# Redesigning a nanobody against the fumarate and nitrate reduction regulatory protein

Our target is the fumarate and nitrate reduction regulatory protein from Hyphomicrobiales, possibly just one domain of it: MLGTRSVIERLAQFLLNIGELYGDADGERIVVRRTITHGQIASMVGATRQWVTMKLDGFRKSGIISVTRQAIVIEKPDLLQTIVGREFDG

Our starting nanobody, numbered sequentially like the target: EVQLVESGGGLVQAGGSLRLFCAASGFTLSGSHIAWLRQAPGKRREWVALISGTNYTLYADSVKDRFTISRDNAKNTVSLQMNSLKPEDTAIYFCARSLGRFRLLWGQGTQVTVSS

Co-folded model of the target and the binder:
Amino acid sequence: MLGTRSVIERLAQFLLNIGELYGDADGERIVVRRTITHGQIASMVGATRQWVTMKLDGFRKSGIISVTRQAIVIEKPDLLQTIVGREFDG
Amino acid sequence: EVQLVESGGGLVQAGGSLRLFCAASGFTLSGSHIAWLRQAPGKRREWVALISGTNYTLYADSVKDRFTISRDNAKNTVSLQMNSLKPEDTAIYFCARSLGRFRLLWGQGTQVTVSS
Repeated sequence: MLGTRSVIERLAQFLLNIGELYGDADGERIVVRRTITHGQIASMVGATRQWVTMKLDGFRKSGIISVTRQAIVIEKPDLLQTIVGREFDG
Repeated sequence: EVQLVESGGGLVQAGGSLRLFCAASGFTLSGSHIAWLRQAPGKRREWVALISGTNYTLYADSVKDRFTISRDNAKNTVSLQMNSLKPEDTAIYFCARSLGRFRLLWGQGTQVTVSS
């Protein structure tokens, strides 16, 4: 916790976690069919709702995620893992 | 065959600037997501910046407004302009490209040392 994780690293980890828990694989991407509010995410990562909205918009514009009415799609999970800063060794 | 090679590192005084380059051989960087990461001694590798295939950019909060990532398709490079450098920016800097399936292609890294 006191380690060095920024809000964006925590957000990226949160997305990977819900992908693992609730996601369905679709080729290289992960489809998470859940409605999770930006306020709920903010509480879980320790940020304001506005901050979460802005960072998720950045992930959308960069092509890392896409959002439909009923799903968050993780388009590039390995780029999220790069943002988390974890090694990919098994 | 395919490689990423970082260059442009060196020693610079606090407040100074450096420009790093990530050159690709064996493939084109056009349309690719490229990330910069860095690793200081005794610390985990941390993400610094990303440029999407459509040239949208993202930055870690610690470097926002000081670093600029950009792509030069003619030279098949991505660069990282680093301004207002601080001693805490001292690290080996790596560029990385996604290969899919949780795999990244990494360069060998370039050392940046910021003295006070």

All the structures and binding outcomes here are computed predictions, and none has been measured in an assay.

## S52L + G100R + R101Y + R103Y

We begin with the binder's CDR2 and CDR3 loops. S52 rests against target S62, the G100 backbone hydrogen-bonds to target D78, and R101 and R103 graze target E28 and D78, respectively.

The model suggests that these swaps leave affinity far lower than before. It cannot place the nanobody reliably, so we have no contacts to explain the drop. The starting sequence remains our working design.

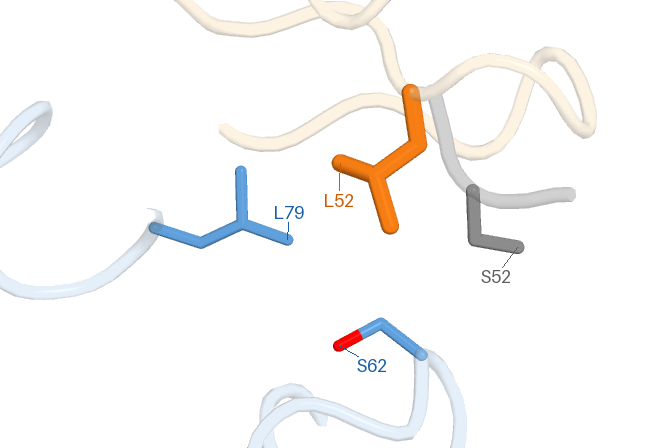
S52L near target S62 and L79, with the old side chain in gray, the new one in orange and target residues in blue. The close-ups each come from a single predicted structure, whose polar contacts are dashed; the discussion ignores those that don't recur across predictions.

## G100R

Now take G100R alone, putting a long, positive side chain where the backbone bonds to target D78.

Given this swap, the model expects essentially unaltered binding. The arginine finds no lasting partner and the D78 bond goes, while the binder's framework R44 gains a hydrogen bond to the backbone of target V84. Nearby acids evidently do not guarantee a salt bridge. We keep glycine.

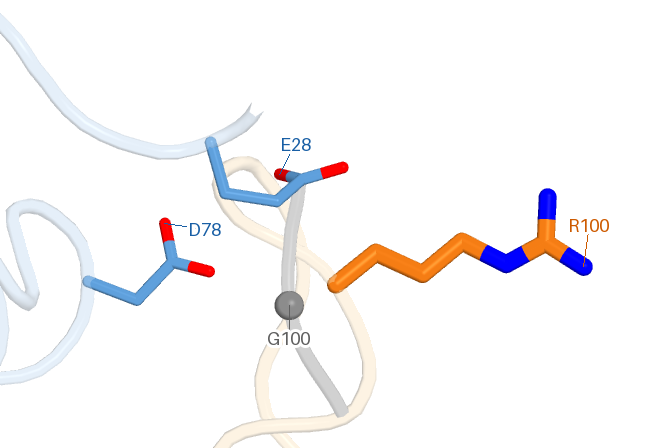
G100R with target E28 and D78.

## H33I + A35Y + L58Y + L104M

In CDR1, H33 lies against target L79 and A35 just reaches target T82. L58 in CDR2 covers target G58 and F59, and L104 in CDR3 meets target T82.

Predicted affinity is severely compromised, and no dependable pose emerges. The added bulk at binder positions 35 and 58 might crowd the interface, but we cannot separate the swaps. None is kept.

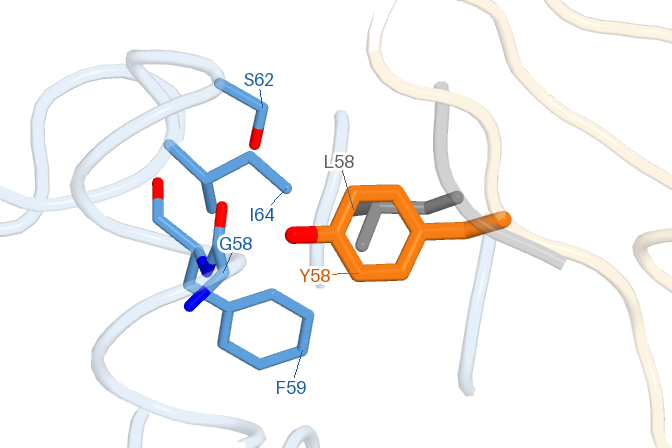
L58Y with target G58, F59, S62 and I64.

## Y56E + F102T

Here we replace two aromatic rings. Y56 in CDR2 lies across target G58, K61 and S62, and F102 in CDR3 sits against target P77 and Q81.

In this mutant, predicted binding is roughly preserved. The glutamate still touches target K61 and S62, while the threonine only brushes target F88. An acid beside a lysine may offset some lost packing, although no salt bridge appears. The working design stays as it is.

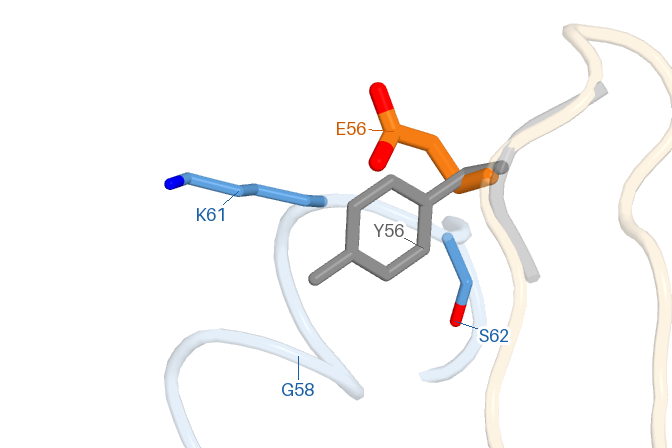
Y56E with target G58, K61 and S62.

## G100S

Back in CDR3, we try a small, polar serine at the glycine whose backbone bonds to target D78.

The model suggests that this leaves affinity about where it was. Serine only skims target E28 and D78. Both single swaps here give up the backbone bond at little cost, so that bond seems dispensable. Glycine stays.

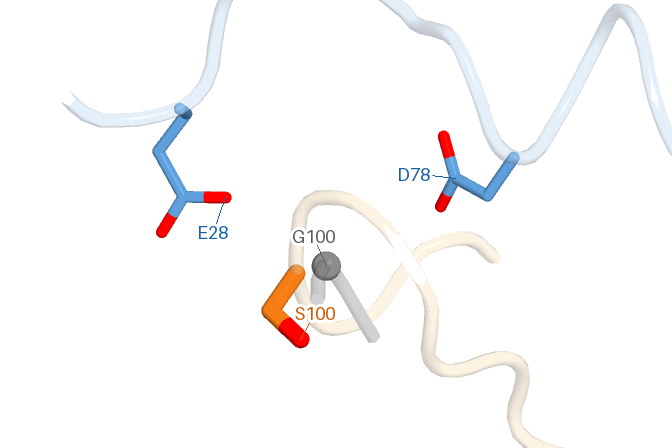
G100S with target E28 and D78.

## Y56I + S98T + G100E + L104I

Y56 spans target G58, K61 and S62. In CDR3, S98 touches target L79, G100 bonds to target D78, and L104 leans on target T82.

With these swaps, the model expects greatly diminished binding and offers no trustworthy pose. Isoleucine and threonine branch close to the backbone and may fit poorly, and the new glutamate could repel target D78. Those are only guesses, and we discard the set.

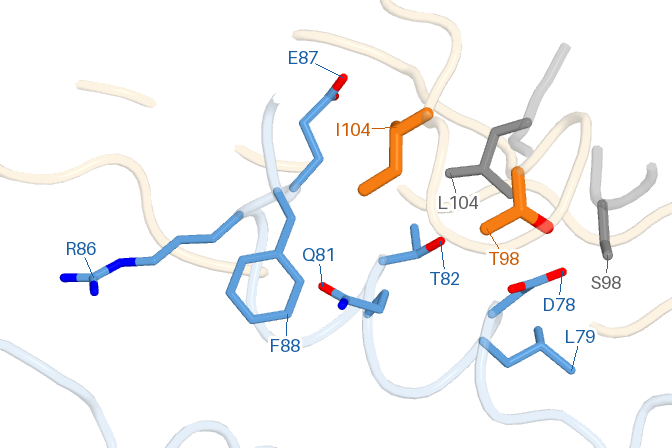
L104I and S98T with target residues including D78, L79, T82 and F88.

## S98N + R101G + F102Y + L104F

This design stays within CDR3. S98 contacts target L79, R101 grazes target E28, F102 meets target P77 and Q81, and L104 meets target T82.

Predicted affinity is improved, and this becomes the working design. Look at target D78: it now hydrogen-bonds to the N98 side chain and to the backbones of G101 and Y102. Y102 keeps the old ring's contacts, and F104 settles against target D78, L79 and F88. In the framework, W106 picks up target F88, while D61 loses its salt bridge to target K55.

Glycine may let the loop turn its backbone toward the aspartate, with the rings packing around it. The credit, though, belongs to the whole set.

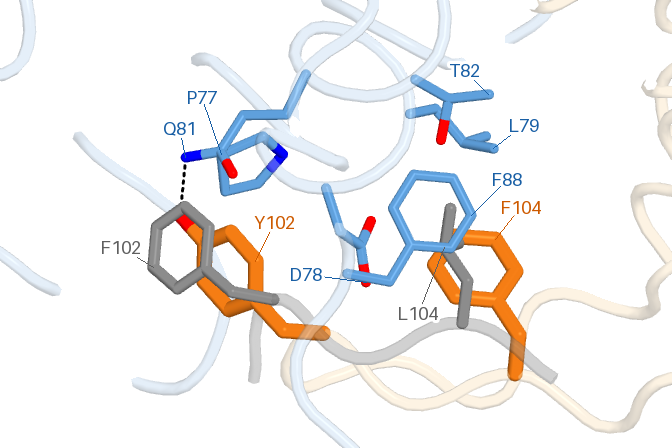
F102Y and L104F with target P77, D78, L79, Q81, T82 and F88.

## S52T + Y56F + L58P + G100E

In CDR2, S52 touches target S62, Y56 spans target G58, K61 and S62, and L58 covers target G58 and F59. In CDR3, G100 now only skims target E28 and D78.

For this mutant, predicted binding is sharply diminished, with no reliable placement. Proline could disrupt the strand carrying binder position 58, and the glutamate again sits near target acids, but neither is tested alone. We keep none of the swaps.

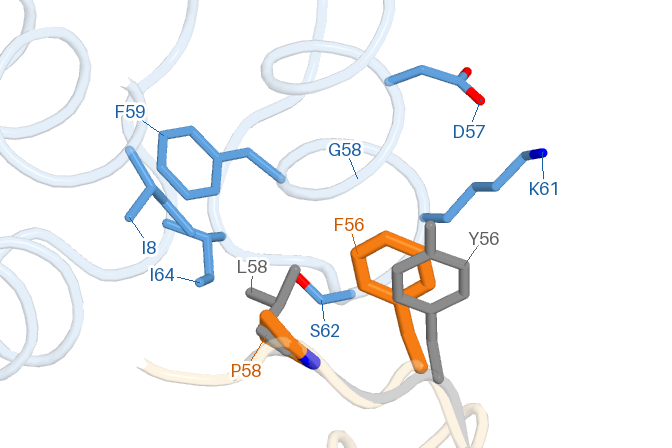
Y56F and L58P, overlaid on the earlier design's pose, with target residues including G58, F59, K61 and S62.

## H33Q + Y56G + G100Y + G101E

H33 now hydrogen-bonds to the backbone of target S62 and contacts target K76 and L79. Y56 covers target G58, K61 and S62, G100 skims target E28 and D78, and the G101 backbone bonds to target D78.

The model suggests that affinity ends up far lower than before, and it finds no convincing pose. Removing rings from CDR1 and CDR2 while filling in the CDR3 glycines may disturb too much at once. The working design is unchanged.

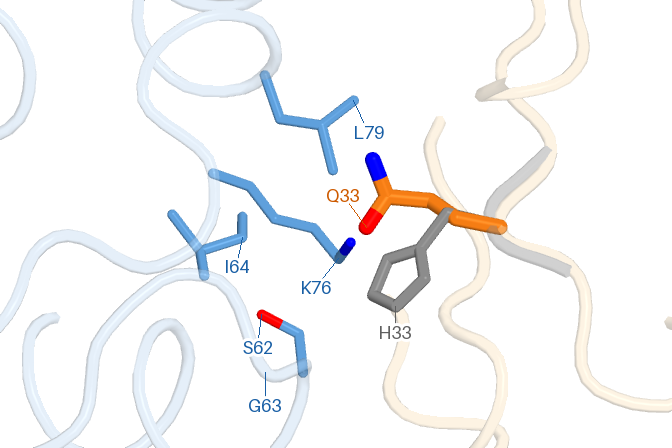
H33Q, overlaid on the earlier design's pose, with target residues including S62, K76 and L79.

## H33W + Y56W + L58F + F104K

H33 bridges target S62, K76 and L79, while Y56 and L58 share the target helix from G58 to S62. F104 rests on target D78, L79 and F88.

Given these swaps, the model expects much weaker binding, and the pose is too uncertain to read. Larger rings might overfill the space around target S62, and lysine is a poor substitute for a greasy ring. We carry nothing forward.

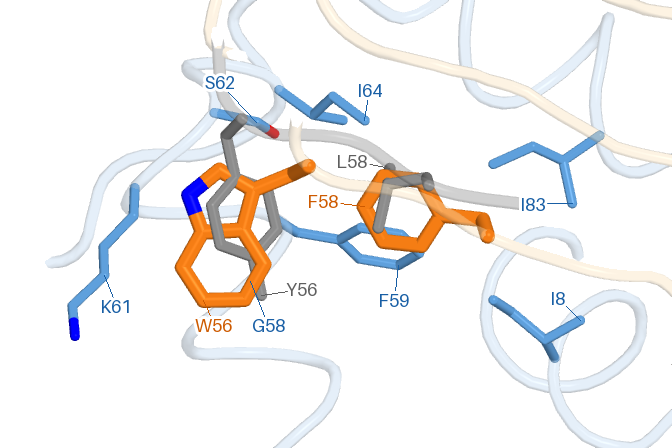
L58F and Y56W with target residues including G58, F59, K61 and S62.

## Y56W

Let's isolate one of those swaps, at the tyrosine lying over target G58, K61 and S62.

Predicted affinity is badly compromised. Tryptophan keeps target K61 and S62 but lets go of G58. The glutamate design also lost that contact with little net effect, so the contacts alone don't explain this. Perhaps the wide, rigid ring fits poorly where a flexible side chain can adapt. Tyrosine stays.

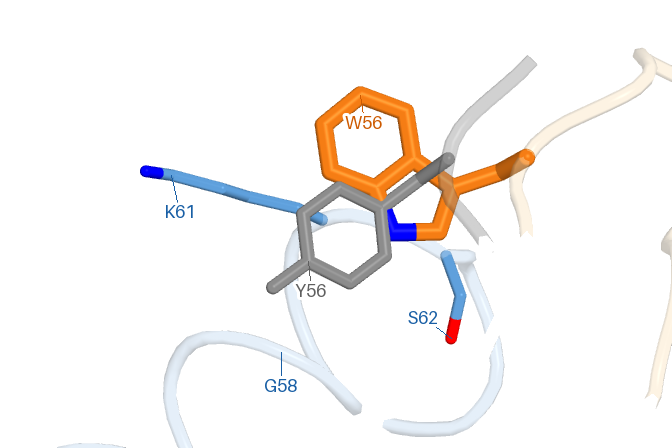
Y56W with target G58, K61 and S62.

## G53P

G53 sits in CDR2 and has no lasting contact with the target.

This mutant shows enhanced binding in the prediction and becomes our working design. Proline makes no lasting contact either, but over in CDR3, N98 gains a hydrogen bond to target K76. Trading the most flexible residue for the most constrained may hold CDR2 in a useful shape, though the contacts cannot confirm that.

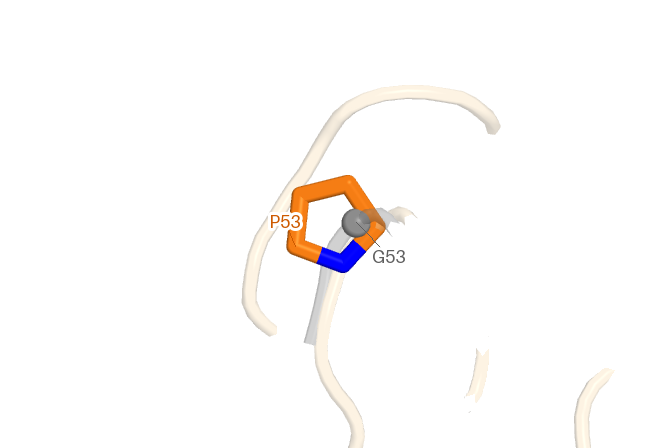
G53P, with no target residue close enough to be drawn.

## S52V + L58F

Both positions are in CDR2, with S52 against target S62 and L58 on target G58 and F59.

The model suggests that the pair leaves affinity far lower than before. Valine still touches target S62, and phenylalanine extends its reach to target I8, S62 and I64. Elsewhere, however, L37 loses target T82, L50 loses target I64, and F104 loses target D78. The extra bulk may shift the whole nanobody. We keep serine and leucine.

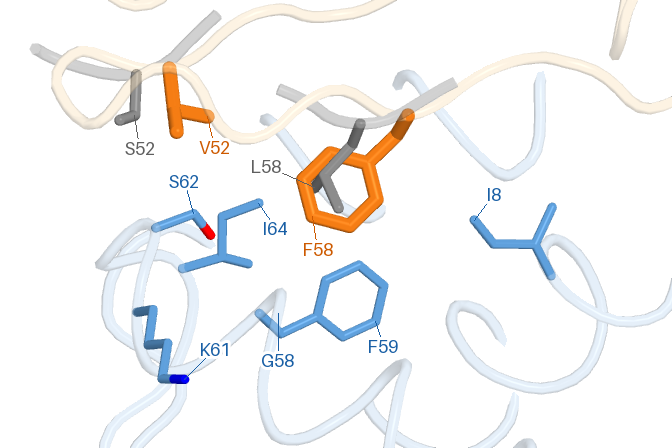
L58F and S52V with target residues including I8, G58, F59, S62 and I64.

## H33Y + T57P

In the current model, H33 bonds to the backbone of target S62 and touches target L79. T57, in CDR2, has no steady partner.

Given this pair, the model expects improved binding, so we adopt both swaps. Tyrosine keeps the backbone bond and packs against target S62, K76 and L79. P57 stays clear of the target. Framework D61 gains contact with target I8, while L50 loses target I64. The longer ring may fill its site better, and proline may stiffen CDR2, but we cannot divide the credit.

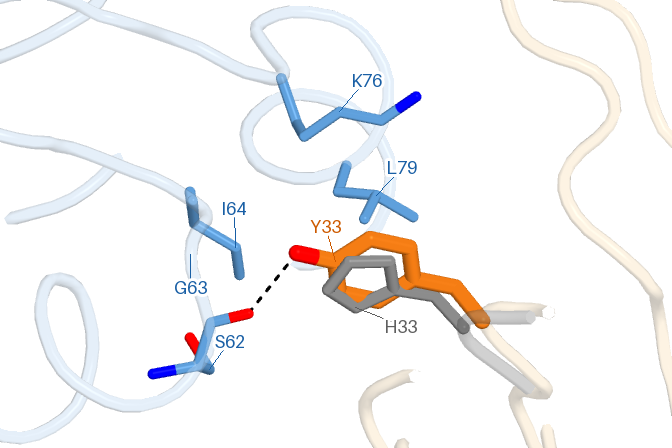
H33Y with target residues including S62, K76 and L79.

## G101F + F104Q

In this working design, the G101 backbone bonds to target E28, and F104 rests on target L79.

Predicted affinity is compromised. F101 packs against target E28 and makes a backbone bond to target D78, and Q104 hydrogen-bonds to target T82. But N98 loses its bond to target K76, and D61 loses target S6 and I8. The new contacts seem not to repay the old ones, so we keep neither swap.

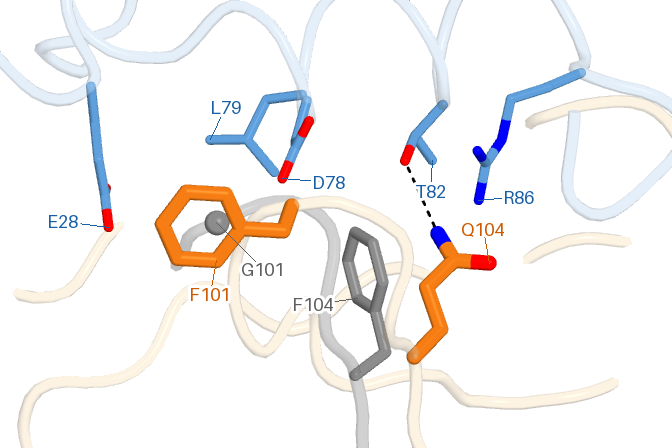
F104Q and G101F with target residues including E28, D78, L79 and T82.

## Y33E + G101T

Y33 bonds to the backbone of target S62 and packs on target S62, K76 and L79. G101 offers its backbone to target E28.

For this mutant, predicted binding is greatly diminished. E33 forms a salt bridge with target K76 and still touches L79, but gives up S62. The T101 backbone bonds to target D78. Binder R44 pairs with target E9 while approaching the like-charged R5, and L50 gains target L79. Again N98 loses target K76, and D61 loses target S6 and I8.

Salt bridges, it appears, need not make up for a well-seated ring and a flexible glycine. The working design stands.

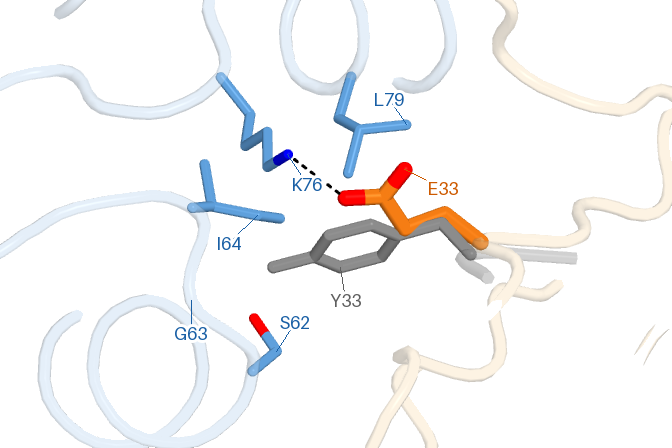
Y33E with target residues including S62, K76 and L79.

## L58F

Now we try phenylalanine alone at the CDR2 leucine, which touches target G58, F59 and S62.

The model suggests that this leaves affinity lower than before. The ring adds target I64, and binder T54 gains a hydrogen bond to the backbone of target K61. Yet L37 again loses target T82, and D61 loses both target I8 and its recovered salt bridge to target K55. A larger side chain probably props the framework away from the target. Leucine stays.

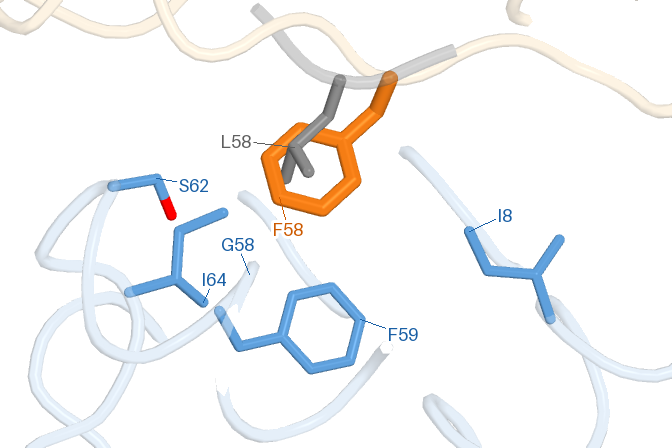
L58F with target I8, G58, F59, S62 and I64.

## T54M + Y56L

In CDR2, T54 only brushes target K61, while Y56 spans target G58, K61 and S62.

With these swaps, the model expects far weaker binding. Methionine finds no steady partner, L56 holds only target K61, and neighboring L58 loses target S62. This edge of the interface seems to loosen, though either swap could be responsible. We keep neither.

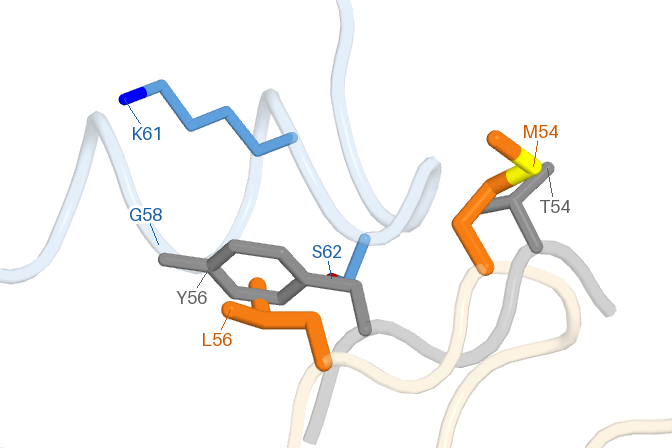
Y56L and T54M with target G58, K61 and S62.

## F104R

Here a positive side chain replaces the CDR3 ring that rests on target L79.

Predicted affinity is compromised. Arginine hydrogen-bonds to target T82 and the backbone of target R86, and touches target F88, but leaves L79. N98 loses target K76, D61 loses target I8, and binder R44 approaches the like-charged target R5. As with glutamine, a polar side chain may draw the loop away from its hydrophobic support. Phenylalanine stays.

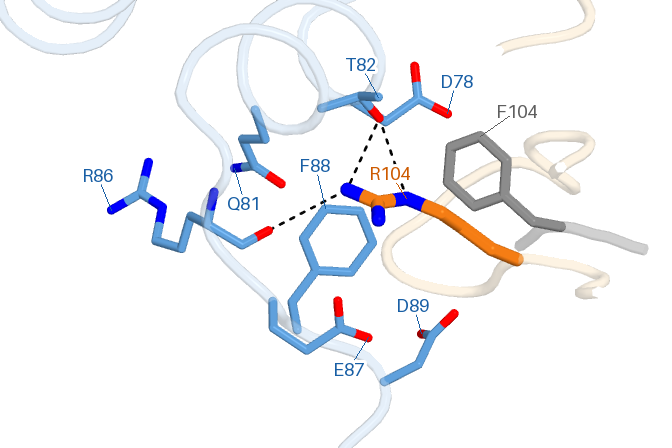
F104R with target residues including D78, T82, R86 and F88.

## What this target wants from a binder

The best design carries H33Y + G53P + T57P + S98N + R101G + F102Y + L104F. Its modelled interface is confident, and its predicted binding is far better than the starting nanobody's.

Here is its sequence: EVQLVESGGGLVQAGGSLRLFCAASGFTLSGSYIAWLRQAPGKRREWVALISPTNYPLYADSVKDRFTISRDNAKNTVSLQMNSLKPEDTAIYFCARNLGGYRFLWGQGTQVTVSS

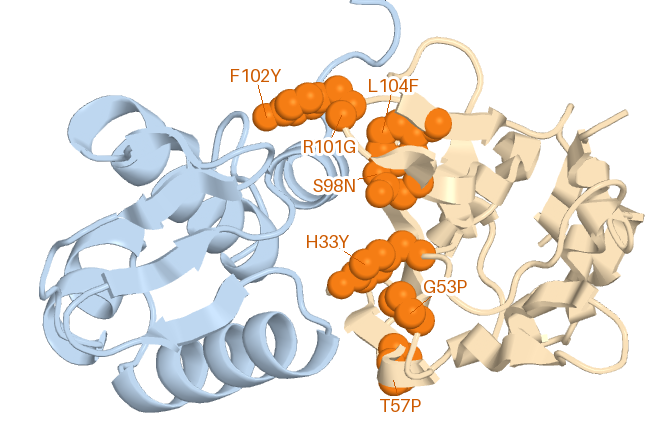
The final complex, with the target in pale blue, the binder in pale orange and the changed side chains as orange spheres.

The predictions favor a binder that surrounds target L79 and supplies hydrogen bonds to D78 and K76 beside it. Here that means the rings of Y33 and F104 on L79, the N98 amide serving K76 and D78, a flexible G101, and Y102 against target P77, D78 and Q81. These arrived in groups, so their individual worth is uncertain.

On the target helix from G58 to S62, the predictions favor a small S52, a moderately sized hydrophobic L58, and Y56, although glutamate at 56 was tolerated alongside F102T. Prolines at binder positions 53 and 57 may help by shaping the loop, with direct support only for 53.

The framework carries part of the modelled interface too. Hydrophobic L37, W47 and L50 cover target I8, T82 and I83, W106 meets target F88, and acidic D61 pairs with target K55. Binder position 100 seems to offer little, accepting serine or arginine in the starting design without predicted gain.

The predictions argue against tryptophan at binder position 56, phenylalanine at 58 and arginine at 104. Less directly, they discourage glutamate at 33 or 100 and replacing G101. Above all, they favor keeping the whole interface seated, because a swap that gains contacts locally can cost more elsewhere.